# Fitting an antibody to an arginine-rich face of a signal peptidase

How does a binder grip a surface that is both positively charged and greasy? On this S26 family signal peptidase from Actinomycetes, the site mixes many arginines with leucines, valines and exposed backbone. An arginine can pair with a carboxylate or lend its long stem to nonpolar packing, and any charge buried against it must repay the cost of shedding water.

Target sequence: MIRLLGDLLRRRLLLVTVEGTSMTPTYSPGDRLLVRRVAFETLRRGDAVVLRSPGPEFPGEPRYLVKRAAALPGDPVPAGVPAPDPVVPDGRLAVLGDNTGGSADSRHMGLLSSAAVVGVVLRRMT

Starting antibody Fv: VH: EVKLHQSGAELVNPGASVKISCKAPGYTLDDNLIEWVKQRPGHGLEWIGEIIADLDIVNYNEKFKDKATFTADTSSNTAYMQLSSLTSDDSAVYYCAKERFDYWGQGTTVTVSS VL: DIELTQSPSSMYASLGERVTITCKASQDIFRYLNWFQQKPGKSPKTLIYHADNLADGVPSRFSGSGSGQDYSLIISSLEFEDMGIYYCLQTFSPPLTFGGGTKLELK

Numbering is sequential along each chain, not by an antibody convention. All structures and binding outcomes here are computational predictions, and none has been measured.

At the start, heavy-chain carboxylates meet target Arg11, Arg12, Arg36, Arg44 and Arg123, while light-chain aromatics lie against the target's Pro25–Tyr27 loop and Arg124. Each step mutates the best design so far, called the reference, and is compared with it.

## 1. Heavy-chain 54 and 59, light-chain 96

The heavy chain takes asparagine in place of Asp54 and isoleucine in place of Asn59, and the light chain isoleucine in place of Leu96. The result is inferior by the score.

Neutral Asn54 keeps a backbone hydrogen bond to target Arg11 but gives up the salt bridge, and packs on target Leu13 instead. Ile59 makes only glancing contact. Target Arg123 loses both close packing from position 96 and its salt bridge with heavy-chain Glu35. Looser contact with these arginines may explain the decline.

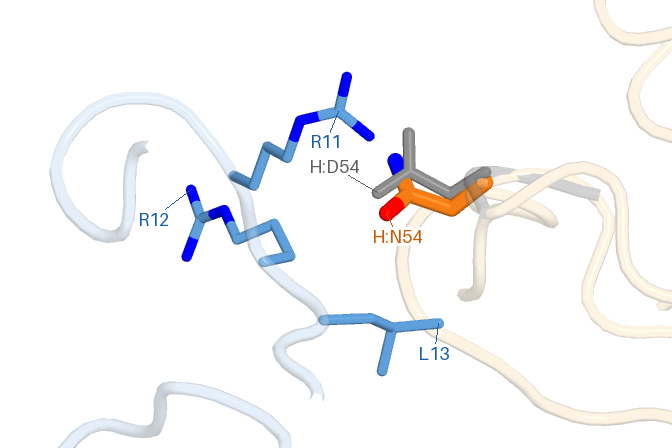
Asparagine in place of heavy-chain Asp54, with the old side chain gray, the new one orange, and target Arg11, Arg12 and Leu13 blue. Only one of the repeated predictions is pictured each time, with dashes for its possible hydrogen bonds; the discussion ignores those that don't recur across predictions.

## 2. Heavy-chain 31, 50 and 99

With tryptophan in place of Asp31, valine in place of Glu50 and aspartate in place of Glu99, all heavy-chain, the design is expected to be a much weaker binder.

The first two mutations remove salt bridges to target Arg12 and Arg123 and offer little in return. The shorter Asp99 still pairs with target Arg36 but loses its packing on target Leu122 and its backbone hydrogen bond to Arg123. The losses probably add up.

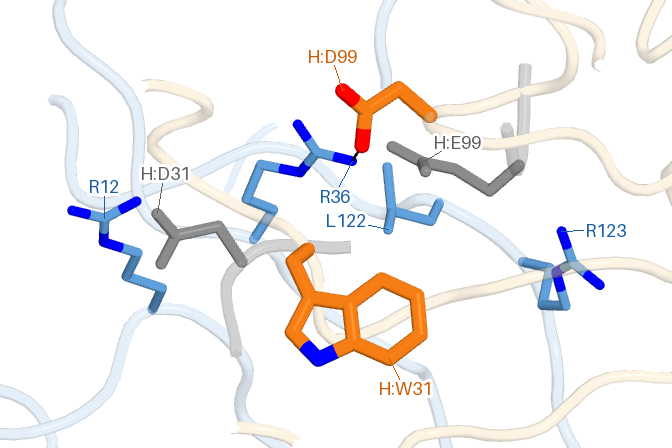
Aspartate in place of heavy-chain Glu99 and tryptophan in place of heavy-chain Asp31, with target Arg12, Arg36, Leu122 and Arg123.

## 3. Heavy-chain 55, light-chain 30

Methionine in place of heavy-chain Leu55 and valine in place of light-chain Phe30 give a design far inferior by the score.

Met55 leaves target Arg11 for Leu13 and Leu15. Phe30 covers target Pro25 and Thr26, whereas the smaller valine reaches only the proline. Light-chain Leu96 also slips off target Arg123. Keeping a side chain hydrophobic, it seems, does not guarantee the fit.

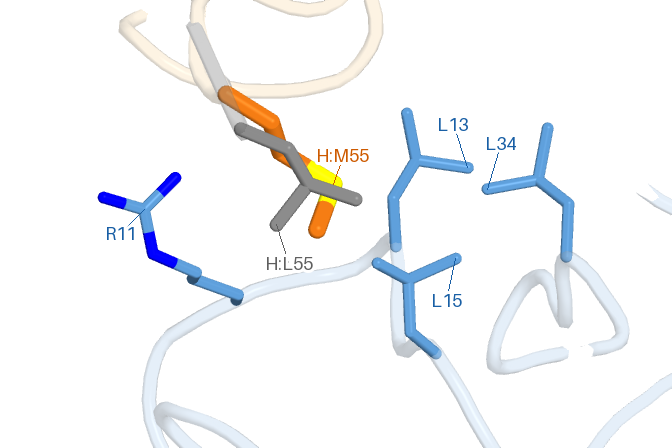
Methionine in place of heavy-chain Leu55, with target Arg11, Leu13, Leu15 and Leu34.

## 4. Light-chain 92 and 94

The light chain's CDR3 receives tyrosine in place of Phe92 and valine in place of Pro94. This design is expected to be a stronger binder and becomes the reference.

Tyr92 still packs on target Arg124, and now also packs on target Thr26 and hydrogen-bonds to its backbone. Val94 packs on target Arg123 and Met125, where proline only brushes the surface. Both new residues form backbone-to-backbone hydrogen bonds with Arg124. Valine has the backbone NH that proline lacks, which plausibly helps the loop pair with this target strand.

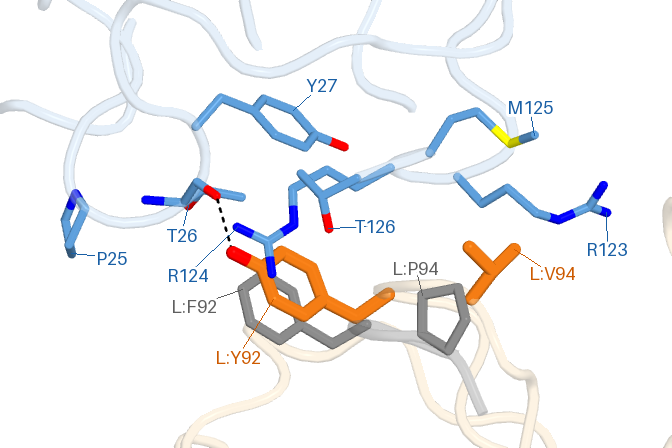
Tyrosine in place of light-chain Phe92 and valine in place of light-chain Pro94, with target Pro25–Tyr27 and Arg123–Thr126.

## 5. Heavy-chain 59, light-chain 92

Serine in place of heavy-chain Asn59 comes with asparagine in place of light-chain Tyr92. A much weaker binder is expected.

The complex cannot be modelled reliably, so the new contacts are unknown. Asn59 only grazes target Met125 in the reference, making the well-connected tyrosine the likelier loss.

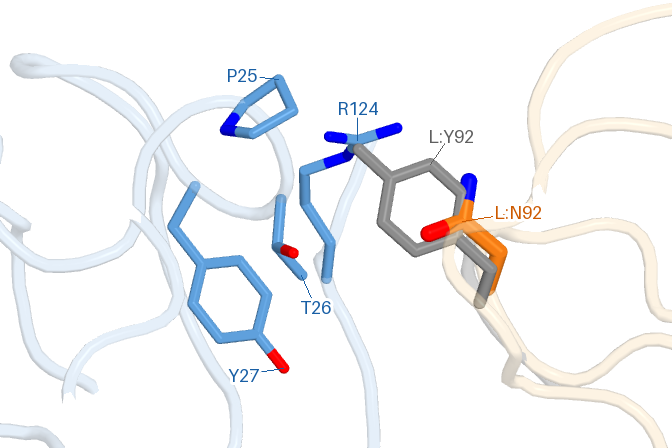
Asparagine in place of light-chain Tyr92, with target Pro25, Thr26, Tyr27 and Arg124.

## 6. Heavy-chain 54, light-chain 92

Glutamate in place of heavy-chain Asp54, with phenylalanine in place of light-chain Tyr92, is inferior by the score.

Glu54 preserves the aspartate's contacts and adds packing on target Arg12. Phe92 packs well and keeps the backbone pairing with target Arg124, but has no hydroxyl to offer the backbone of target Thr26. That missing bond is a plausible cause, although this step does not isolate it.

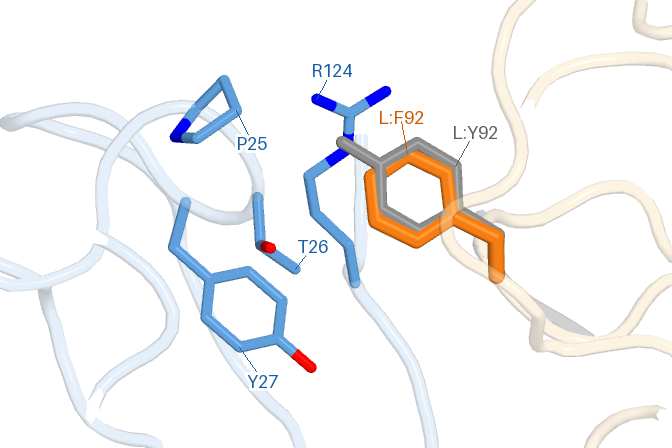
Phenylalanine in place of light-chain Tyr92, with target Pro25, Thr26, Tyr27 and Arg124.

## 7. Heavy-chain 30 and 52, light-chain 92

This step puts tyrosine in place of heavy-chain Asp30, phenylalanine in place of heavy-chain Ile52 and serine in place of light-chain Tyr92. By the score it is greatly inferior.

Position 30 has no lasting contact either way, and position 52 moves from target Leu34 to Leu13. Ser92 only skims target Arg124, while light-chain Ser93 and Val94 lose packing on target Arg124 and Arg123. A hydroxyl without the ring's reach appears insufficient.

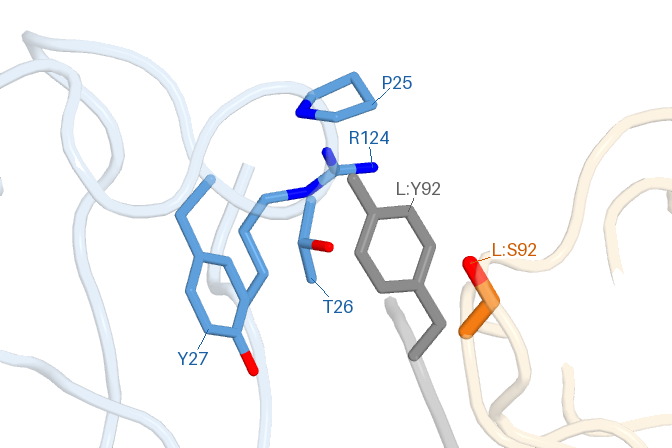
Serine in place of light-chain Tyr92, with target Pro25, Thr26, Tyr27 and Arg124.

## 8. Heavy-chain 35, light-chain 92

With lysine in place of heavy-chain Glu35 and glutamate in place of light-chain Tyr92, the expectation is a far weaker binder.

No dependable binding arrangement emerges. Lysine puts a positive charge where Glu35 pairs with target Arg123, and glutamate removes the ring between target Thr26 and Arg124. Either could be disruptive.

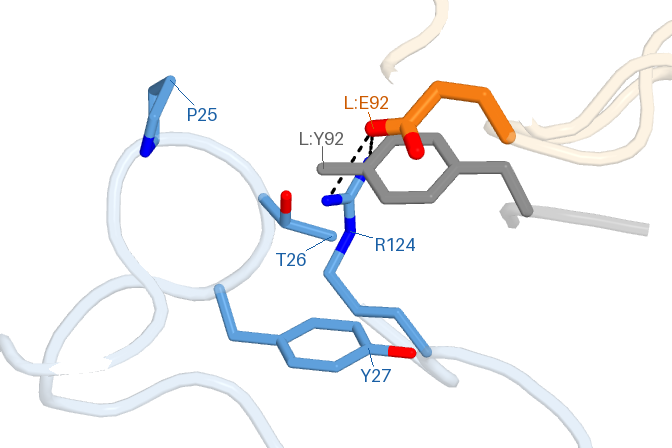
Glutamate in place of light-chain Tyr92, with target Pro25, Thr26, Tyr27 and Arg124.

## 9. Heavy-chain 32, 53 and 99

The heavy chain takes aspartate in place of Asn32, glycine in place of Ala53 and tyrosine in place of Glu99. The design is superior by the score, and all three mutations enter the reference.

Asn32 has no stable contact, but Asp32 packs on target Arg12 and forms a salt bridge with target Arg36. Tyr99 gives up the glutamate's bridge to that same arginine while retaining packing on Arg36 and target Leu122. Arg36 thus has a new charged partner and an aromatic neighbour, a division of labour that may explain the gain. Position 53 stays out of steady contact.

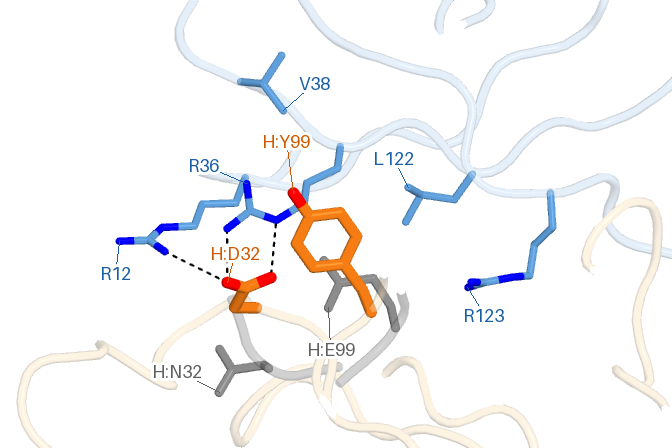
Tyrosine in place of heavy-chain Glu99 and aspartate in place of heavy-chain Asn32, with target Arg12, Arg36 and Leu122.

## 10. Heavy-chain 50 and 100, light-chain 30

Here the heavy chain has aspartate in place of Glu50 and valine in place of Arg100, and the light chain tyrosine in place of Phe30. It is expected to be a weaker binder.

Asp50 and Tyr30 preserve their predecessors' contacts. Val100 packs on target Leu122, which heavy-chain Tyr99 leaves, and forfeits the salt bridge to target Asp47 and the hydrogen bond to the backbone of target Thr42. Those bonds may outweigh the repulsion between Arg100 and nearby target Arg44.

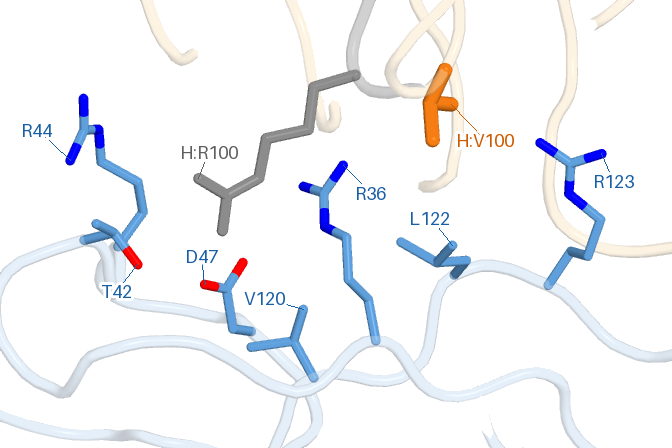
Valine in place of heavy-chain Arg100, with target Thr42, Arg44, Asp47 and Leu122.

## 11. Heavy-chain 32 and 100, light-chain 92

Leucine in place of heavy-chain Asp32, valine in place of heavy-chain Arg100 and leucine in place of light-chain Tyr92 leave the design far inferior by the score.

Leu32 abandons target Arg12 and Arg36, and Val100 again trades polar bonds for target Leu122. Leu92 retains only the backbone pairing with target Arg124. Aliphatic side chains seem poor substitutes for this set of polar contacts.

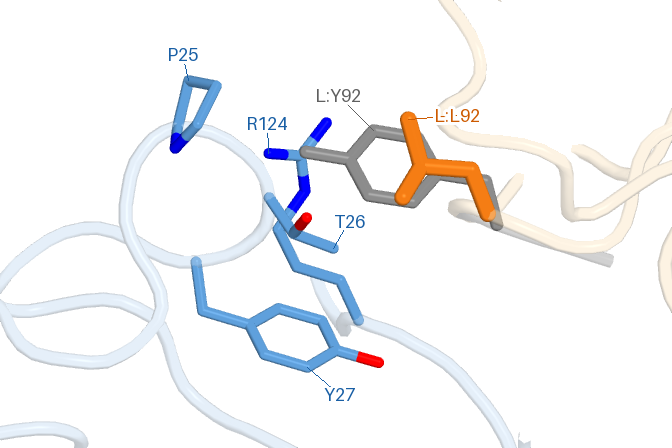
Leucine in place of light-chain Tyr92, with target Pro25, Thr26, Tyr27 and Arg124.

## 12. Heavy-chain 32, light-chain 92

The mutations are glutamate in place of heavy-chain Asp32 and arginine in place of light-chain Tyr92. Together they are expected to make a much weaker binder.

Glu32 still pairs with target Arg36 but no longer packs on target Arg12. Arg92 reproduces the hydrogen bond to target Thr26, yet brings positive charge beside target Arg124 and loses both the backbone pairing there and the packing on target Tyr27. The Thr26 bond alone is apparently not enough.

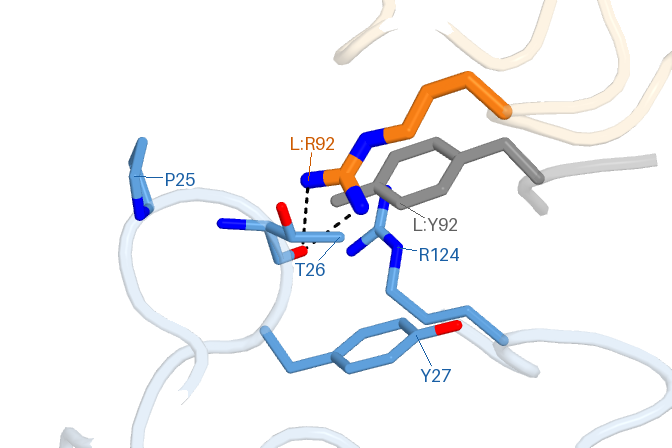
Arginine in place of light-chain Tyr92, with target Pro25, Thr26, Tyr27 and Arg124.

## 13. Heavy-chain 32, light-chain 49 and 92

Tyrosine in place of heavy-chain Asp32 joins histidine in place of light-chain Tyr49 and alanine in place of light-chain Tyr92. The outcome is markedly inferior by the score.

The model cannot place this antibody with confidence. The replaced residues engage target Arg36, Arg44 and Arg124 respectively, so the damage may be spread across the site.

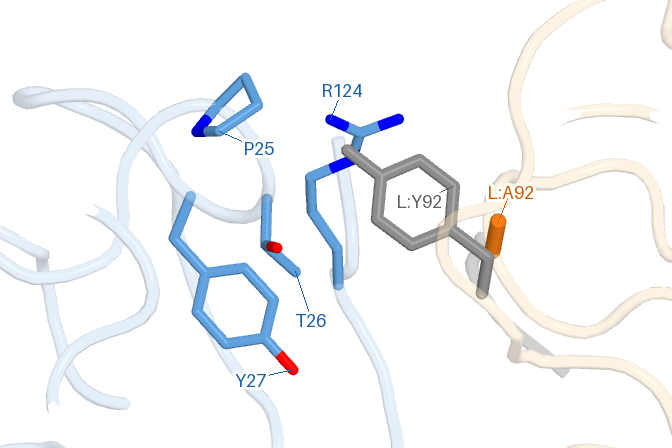
Alanine in place of light-chain Tyr92, with target Pro25, Thr26, Tyr27 and Arg124.

## 14. Heavy-chain 30 and 35

With threonine in place of heavy-chain Asp30 and isoleucine in place of heavy-chain Glu35, a stronger binder is expected. Both mutations pass into the reference.

Position 30 remains without a lasting contact, and Ile35 scarcely reaches target Arg123, so a salt bridge disappears. Elsewhere, heavy-chain Tyr27 gains a hydrogen bond to target Arg12, and heavy-chain Leu33 packs on target Leu34. The mutated residues' own contacts do not explain the gain. Since heavy-chain Glu50 already pairs with Arg123, another carboxylate may not repay its desolvation.

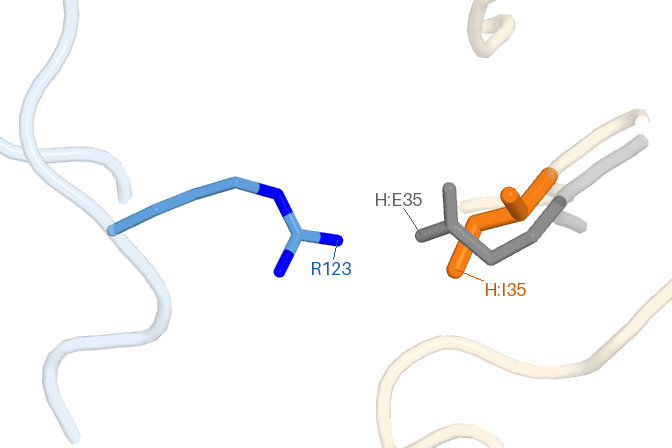
Isoleucine in place of heavy-chain Glu35, with target Arg123.

## 15. Heavy-chain 35, light-chain 30 and 92

The heavy chain takes glutamate in place of Ile35, and the light chain tyrosine in place of Phe30 and alanine in place of Tyr92. The score rates this as far inferior.

The salt bridge to target Arg123 returns, but the previous step's new contacts vanish. Tyr30 packs as phenylalanine does. Ala92 loses the target loop and hardly meets target Arg124, probably a large part of the cost.

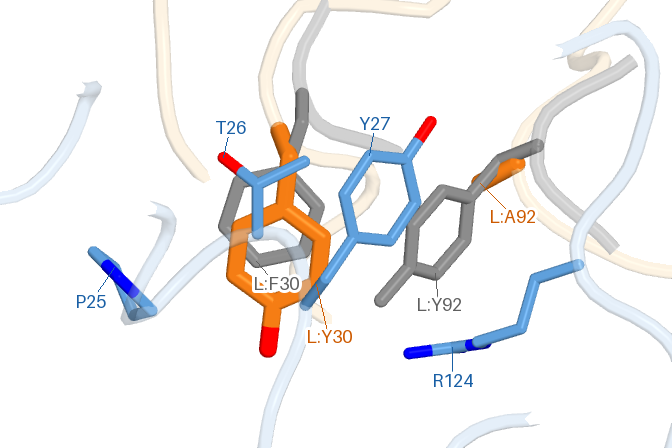
Alanine in place of light-chain Tyr92 and tyrosine in place of light-chain Phe30, with target Pro25, Thr26, Tyr27 and Arg124.

## 16. Heavy-chain 57, light-chain 93

Valine in place of heavy-chain Ile57 and isoleucine in place of light-chain Ser93 leave the score essentially unchanged, so the reference stays.

Position 57 gives up only a faint contact with target Leu15. Ile93 still packs on target Arg124 but loses serine's hydrogen bond to its backbone. Light-chain Tyr92 gains a hydrogen bond to that arginine, perhaps compensating.

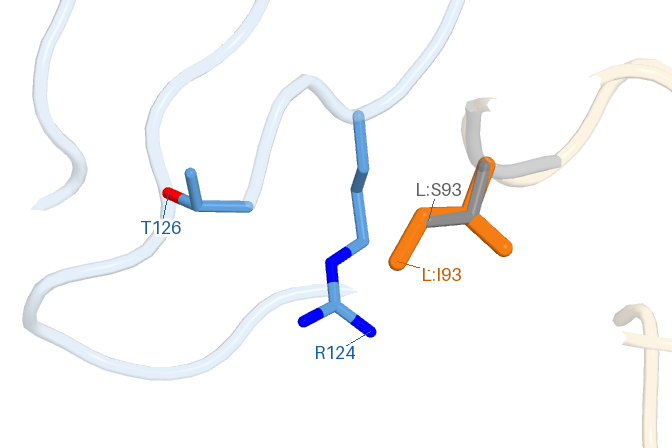
Isoleucine in place of light-chain Ser93, with target Arg124 and Thr126.

## 17. Heavy-chain 99, light-chain 92

Glutamate in place of heavy-chain Tyr99, with phenylalanine in place of light-chain Tyr92, is expected to give a much weaker binder.

Glu99 regains its salt bridge with target Arg36 but does not pack on target Leu122. Heavy-chain Tyr27 loses its hydrogen bonds to target Arg12 and Arg36, and Phe92 loses contact with target Thr26. An added salt bridge does not appear to offset these losses.

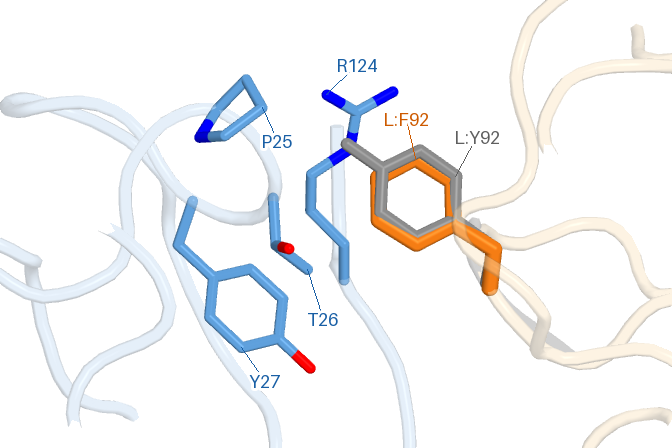
Phenylalanine in place of light-chain Tyr92, with target Pro25, Thr26, Tyr27 and Arg124.

## What the target asks of a binder

The best design is the reference from step 14: VH: EVKLHQSGAELVNPGASVKISCKAPGYTLTDDLIIWVKQRPGHGLEWIGEIIGDLDIVNYNEKFKDKATFTADTSSNTAYMQLSSLTSDDSAVYYCAKYRFDYWGQGTTVTVSS VL: DIELTQSPSSMYASLGERVTITCKASQDIFRYLNWFQQKPGKSPKTLIYHADNLADGVPSRFSGSGSGQDYSLIISSLEFEDMGIYYCLQTYSVPLTFGGGTKLELK

It carries heavy-chain Thr30, Asp32, Ile35, Gly53 and Tyr99, and light-chain Tyr92 and Val94. Its interface is modelled with confidence, and it is expected to be a much stronger binder than the start.

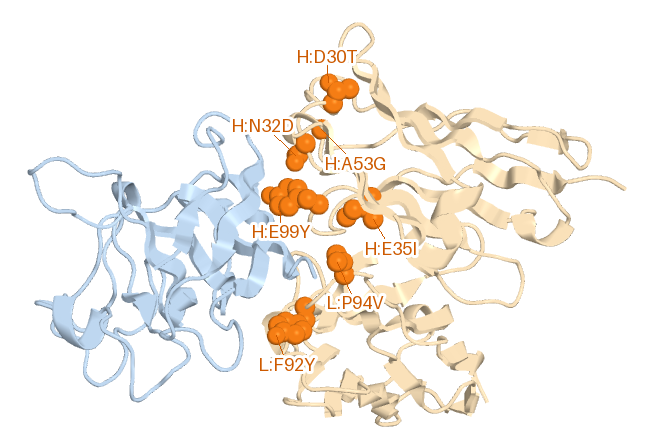
The final complex, with the target pale blue, the binder pale orange and side chains that differ from the start as orange spheres.

On the light chain, the predictions favor tyrosine at 92, its ring against target Thr26, Tyr27 and Arg124 and its hydroxyl available to the Thr26 backbone. Every design replacing it fares worse, though always alongside other mutations. They also favor Val94 pairing with the backbone of target Arg124, Leu96 against target Arg123, and an aromatic at 30 over target Pro25 and Thr26.

On the heavy chain, they favor carboxylates at 31 and 32 for target Arg12 and Arg36, and at 50 for target Arg123. Tyr99 supplies packing on target Arg36 and Leu122, Arg100 answers target Asp47, and Leu33 and Ile52 cover target Leu13 and Leu34.

The predictions argue against small, aliphatic or charged residues at light-chain 92, and against nonpolar replacements for heavy-chain Asp32 or Arg100. Nor do they favor adding acid wherever an arginine lies near: the best design does without glutamate at heavy-chain 35 and 99, combining well-placed charges with close packing and backbone hydrogen bonds.